A single cysteine sits in our target, on a helix about one turn from a methionine. The protein is a response regulator from Mucilaginibacter, and the binder is a nanobody. Every structure and binding effect here comes from computation, not from the bench.

Target: MLKLNIFIVEDSPIIAAGLKHLVGRLGHTVVGISESYEDAIVQLELSNIDMVITDIMLSGEKNGIDTGAYIKKHFNIPVIYQSSITDTTIICDAMRTKPIAYLVKPVSRVELSTALLGVEAA

Starting nanobody: QVQLVESGGGLVQAGGSLRLSCAASGADIRFMSMTWFRQAPGKEREFVAAVIAGTGITTYLPSVKGRFTISRDNAKNTVYLQMSSLKPEDTAVYYCGGVDEDSDPSDPDSWYWGQGTQVTVSS

Residues are numbered sequentially along each chain, not by an antibody scheme. Every swap is made in the binder and judged against the working design, the best so far.

Which direction does binding move with T55I/T59W/S103Q/P108Q? The first two lie in CDR2 and the others in CDR3, with no known partners, since the starting nanobody cannot be placed reliably on the target.

Prediction: downward. The variant's placement is also uncertain, so contacts offer no explanation.

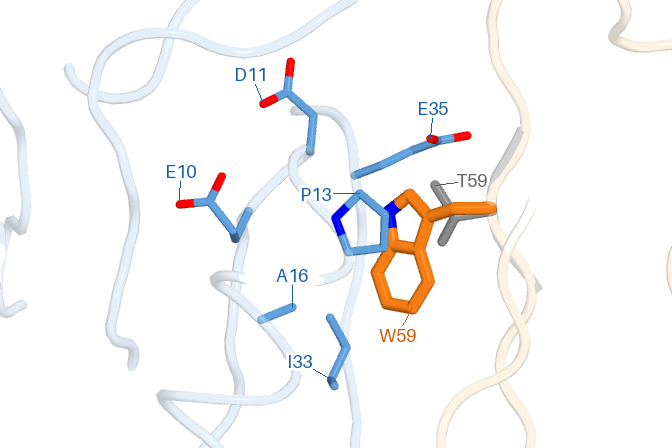
T59W near target E10, D11 and P13, with the old binder laid onto the new pose; in close-ups the old side chain is gray, the new one orange and the target blue. Each close-up shows one of several predicted models, with close polar atoms joined by dashes; the text goes by what most predictions agree on, which may be fewer bonds.

What happens to binding if we go with T55A alone, trimming a CDR2 threonine whose partners are unknown?

Prediction: it gets weaker. The loop loses a hydroxyl and a methyl, but we cannot say what they were doing.

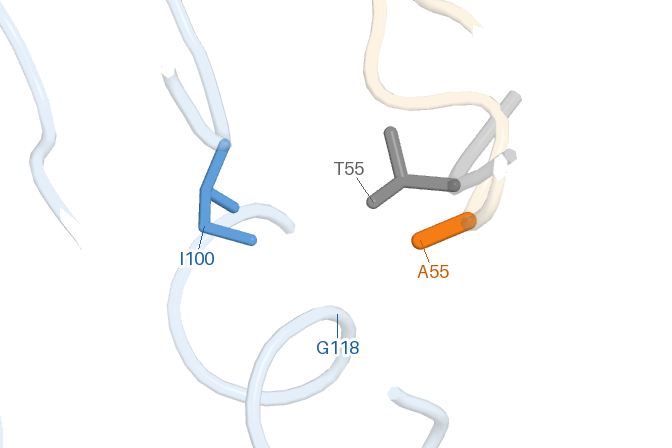
T55A beside target I100 and G118.

Is the effect of S33E/I52F/T59V/S103T on affinity positive, negative or null? These positions span all three CDRs and have no dependable contacts.

Prediction: null. The binder still finds no clear seat, and the swaps are dropped.

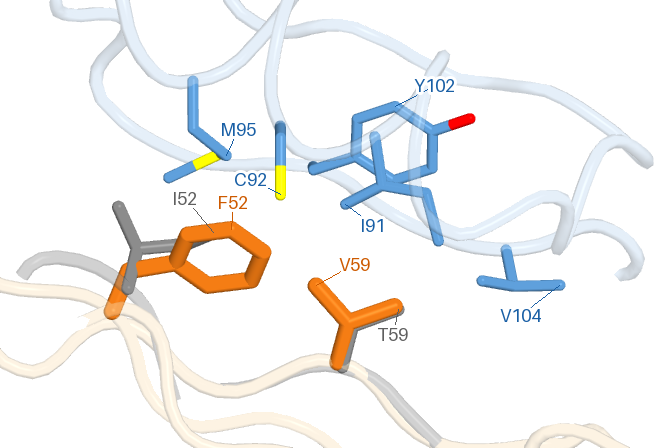
I52F/T59V near target I91, M95 and Y102, with the old binder laid onto the new pose.

Should T35D, replacing a CDR1 threonine with no established partner, bind worse than the working design?

Prediction: yes, worse. A charge may be costly if this position is partly buried, though no reliable pose supports that guess.

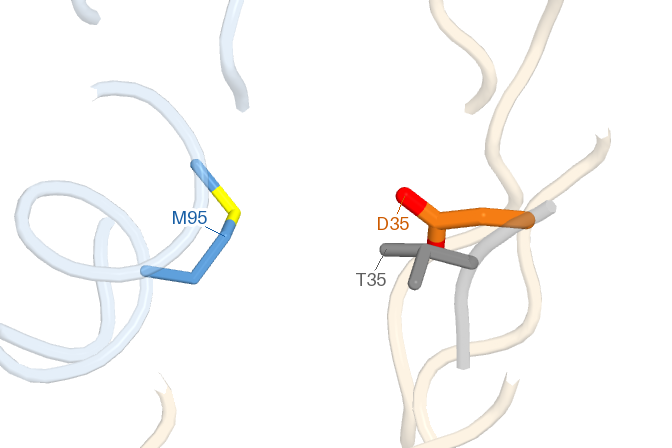
T35D near target M95.

Is it correct to say that T55F, an aromatic ring at that still unplaced CDR2 position, outperforms the working design?

Prediction: no, it underperforms. The pose remains too doubtful to tell us why.

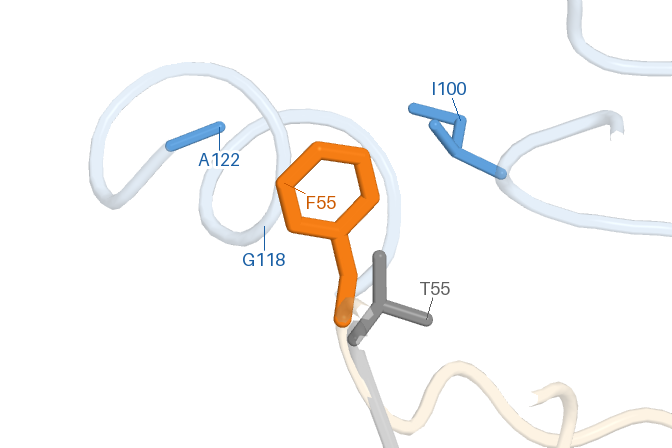
T55F near target I100, G118 and A122.

Which way does binding move with E101D, shortening a CDR3 acid that has no known contact?

Prediction: sharply upward, and this becomes the working design. A credible pose appears, with the backbone of D101 hydrogen-bonded to target K98. The charge is unchanged, so the shorter side chain may favor a loop shape that fits the target.

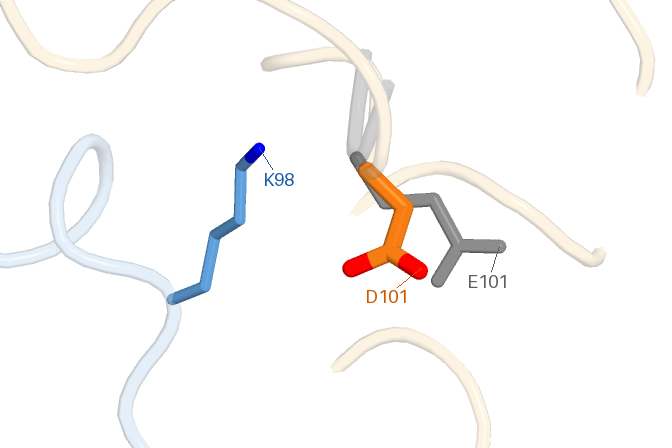
E101D beside target K98.

What happens with G54K/V99I/P108E/W111Y? In CDR2, G54 has no lasting contact. In CDR3, V99 grazes target M95, P108 grazes R96, and W111 lies against C92, M95 and R96 while hydrogen-bonding to the C92 backbone.

Prediction: binding improves, and all four carry forward. K54 brushes target A121, I99 packs against M95 and R96, and the backbone of E108 bonds to R96. Y111 keeps only the packing on C92 and M95. The gains may outweigh that loss, but no swap can be credited alone.

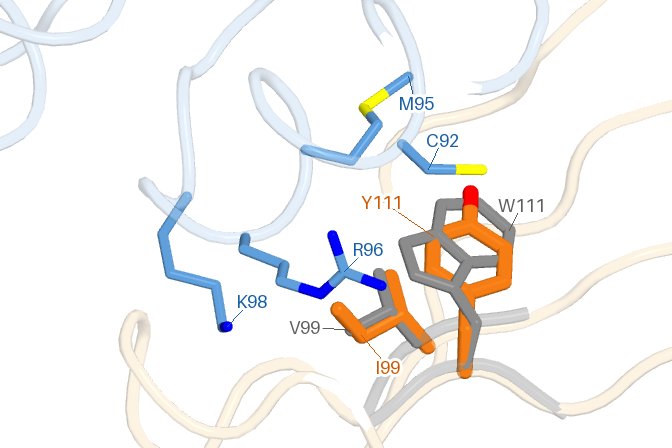
W111Y/V99I with target C92, M95, R96 and K98.

Is the effect of I52L/T59G/P105F/Y111F positive, negative or null? I52 rests on target M95 and I100, while T59 bonds to the Y102 backbone and touches Y102 and L103. P105 skims R96, and Y111 covers C92 and M95.

Prediction: negative. L52 adds target P99 and A101, F105 reaches K72 and K73, and F111 keeps its partners. But G59 hardly meets Y102, and the backbone bonds from binder S103 and E108 vanish. Although new bonds form elsewhere, losing the threonine's hold on the target strand is a plausible cost.

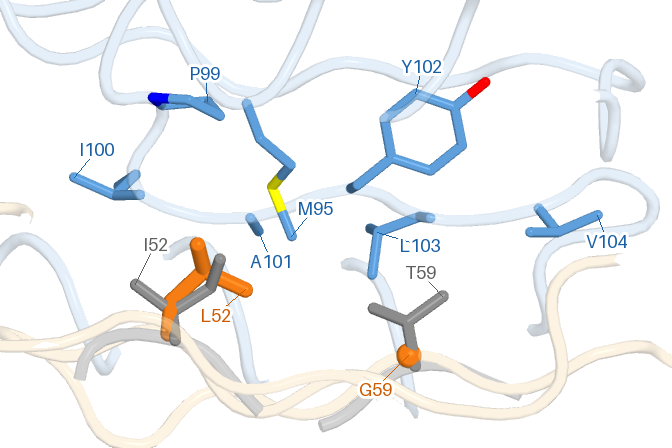
I52L/T59G with target M95 and the stretch from P99 to V104.

Should D28T/M32A/A53G/T55A bind worse than the working design? D28 and M32 in CDR1 and A53 in CDR2 make no steady contact. T55 bonds to the backbone of target I100 and packs against I100 and G118.

Prediction: no, it should bind better, and we keep all four. A32 meets target K98, while T28 and G53 stay out of contact. A55 gives up the bond and only brushes G118 and A121. Smaller side chains may let the binder resettle: its I52 gains target P99 and Y102, though its F47 loses a bond with T86. T55A lost alone earlier, so either its companions or the changed background may matter.

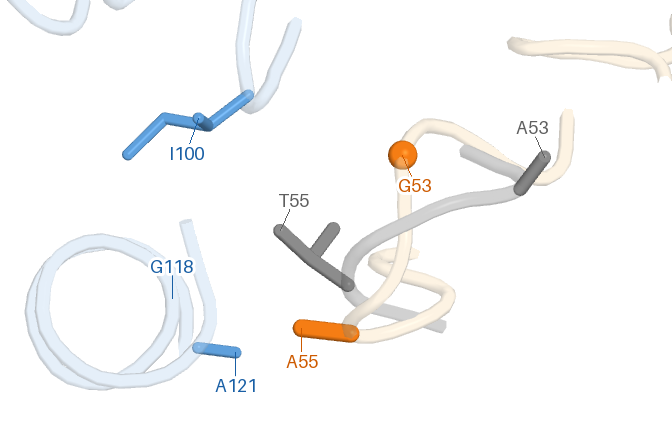
T55A/A53G near target I100, G118 and A121.

Is it correct that I57R/I99T/D101T/D107T outperforms the working design? I57, in CDR2, sits against target A101, T114 and A115. I99 touches M95 and R96, the D101 backbone bonds to K98, and D107 grazes R96.

Prediction: no, it underperforms. R57 bonds to the backbones of target A115 and L117, T99 and T101 preserve the old contacts, and T107 has none. Perhaps the new bonds do not repay putting polar groups against largely nonpolar surfaces.

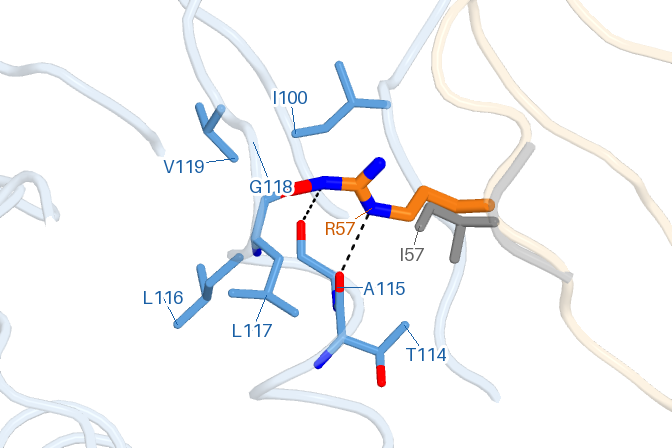
I57R with target I100 and the stretch from T114 to V119.

Which direction does binding move with A55W, where the alanine just reaches target G118 and A121?

Prediction: downward. W55 packs against both and bonds to the G118 backbone, yet binder I52 loses target P99. The large ring may nudge CDR2 out of position.

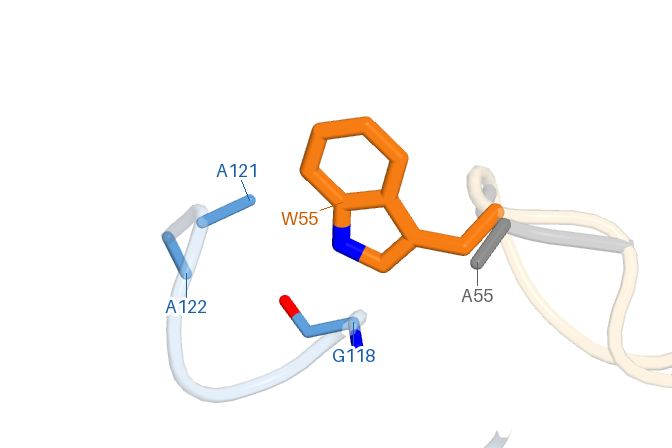
A55W against target G118, A121 and A122.

What happens if we go with A32M/I99V? A32 touches target K98, and I99 touches M95 and R96.

Prediction: binding gets weaker. V99 retains both partners, but M32 has no steady one, and binder I52 and R45 lose packing on target I100 and T88, respectively. The methionine may fit poorly, though it is not tested alone.

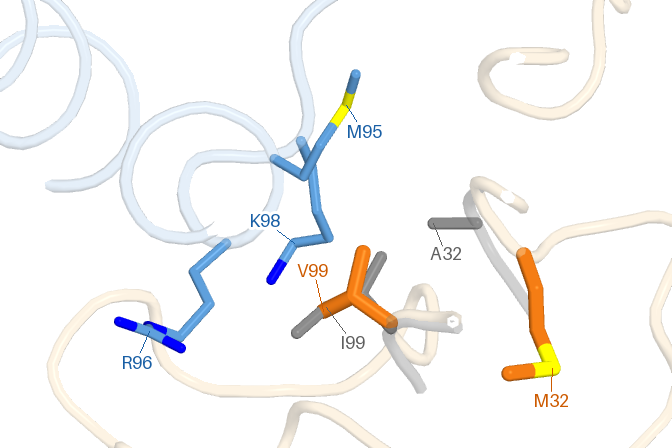
I99V/A32M near target M95, R96 and K98.

Is the effect of I99V/Y111W positive, negative or null? I99 still lies on target M95 and R96, while Y111 now touches only C92.

Prediction: positive, giving a new working design. V99 keeps just M95, but W111 spans C92, M95 and R96 and bonds to the C92 backbone. Binder S110 also gains a bond to R96. The broad indole and its NH donor are the likely benefit, although valine may help by making room.

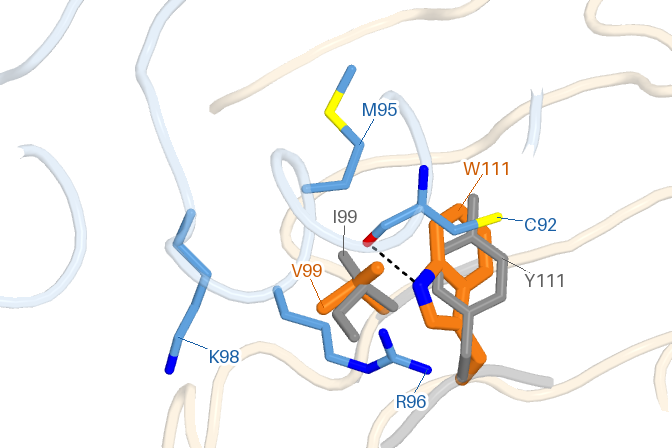
Y111W/I99V with target C92, M95, R96 and K98.

Should I57T/V99A bind worse than the working design? I57 covers target A101, T114 and A115, and V99 rests on M95.

Prediction: yes, worse. T57 trades its packing for a bond to the target's I100 backbone, and A99 shifts from M95 to R96. Binder F47, S110 and W111 all lose hydrogen bonds. Shrinking two hydrophobic side chains probably loosens the fit.

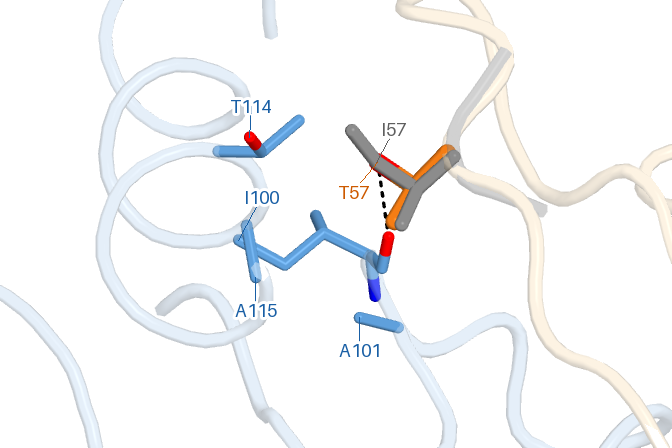
I57T near target I100, A101, T114 and A115.

Is it correct that D107G, removing a CDR3 acid that only skims target R96, outperforms the working design?

Prediction: no, it is on par and is not kept. G107 skims R96 too, and binder P105 loses target T97. The acid apparently contributes little.

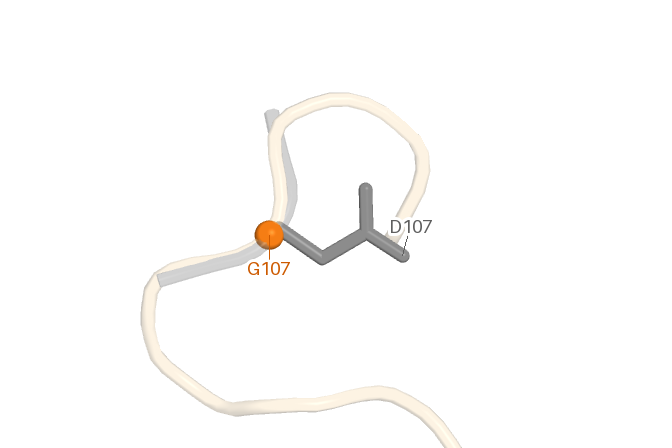
D107G, with no target residue close enough to draw.

The best design overall comes from the I99V/Y111W step. It differs from the start by D28T/M32A/A53G/G54K/T55A/E101D/P108E, has a confidently modelled interface, and is predicted to bind far better.

Final nanobody: QVQLVESGGGLVQAGGSLRLSCAASGATIRFASMTWFRQAPGKEREFVAAVIGKAGITTYLPSVKGRFTISRDNAKNTVYLQMSSLKPEDTAVYYCGGVDDDSDPSDEDSWYWGQGTQVTVSS

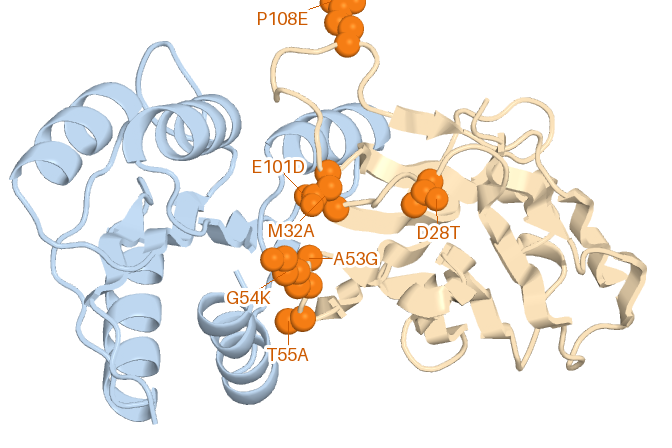
The final complex, target pale blue and binder pale orange, with side chains that differ from the start as orange spheres.

So what does this target want? The predictions favor hydrophobic cover for its helix at C92, M95 and R96, supplied by binder W111 with V99 alongside. They favor aspartate over glutamate at binder 101, the largest isolated gain, in a loop whose backbone bonds to target K98. Along the target's strand, they favor aliphatic I52 and I57, with T59 bonding to the Y102 backbone, though these positions are varied only in groups. The framework contributes too: F37, R45 and F47 meet target T88, and K65 forms a salt bridge with target E111.

The predictions favor keeping binder 55, and probably 32, small. They weigh against bulk at 55 and aspartate at 35 and, less certainly, against polar residues at 57 or stripping the side chains at 59 and 99. A new hydrogen bond is no assurance of better predicted binding when it comes at the expense of packing.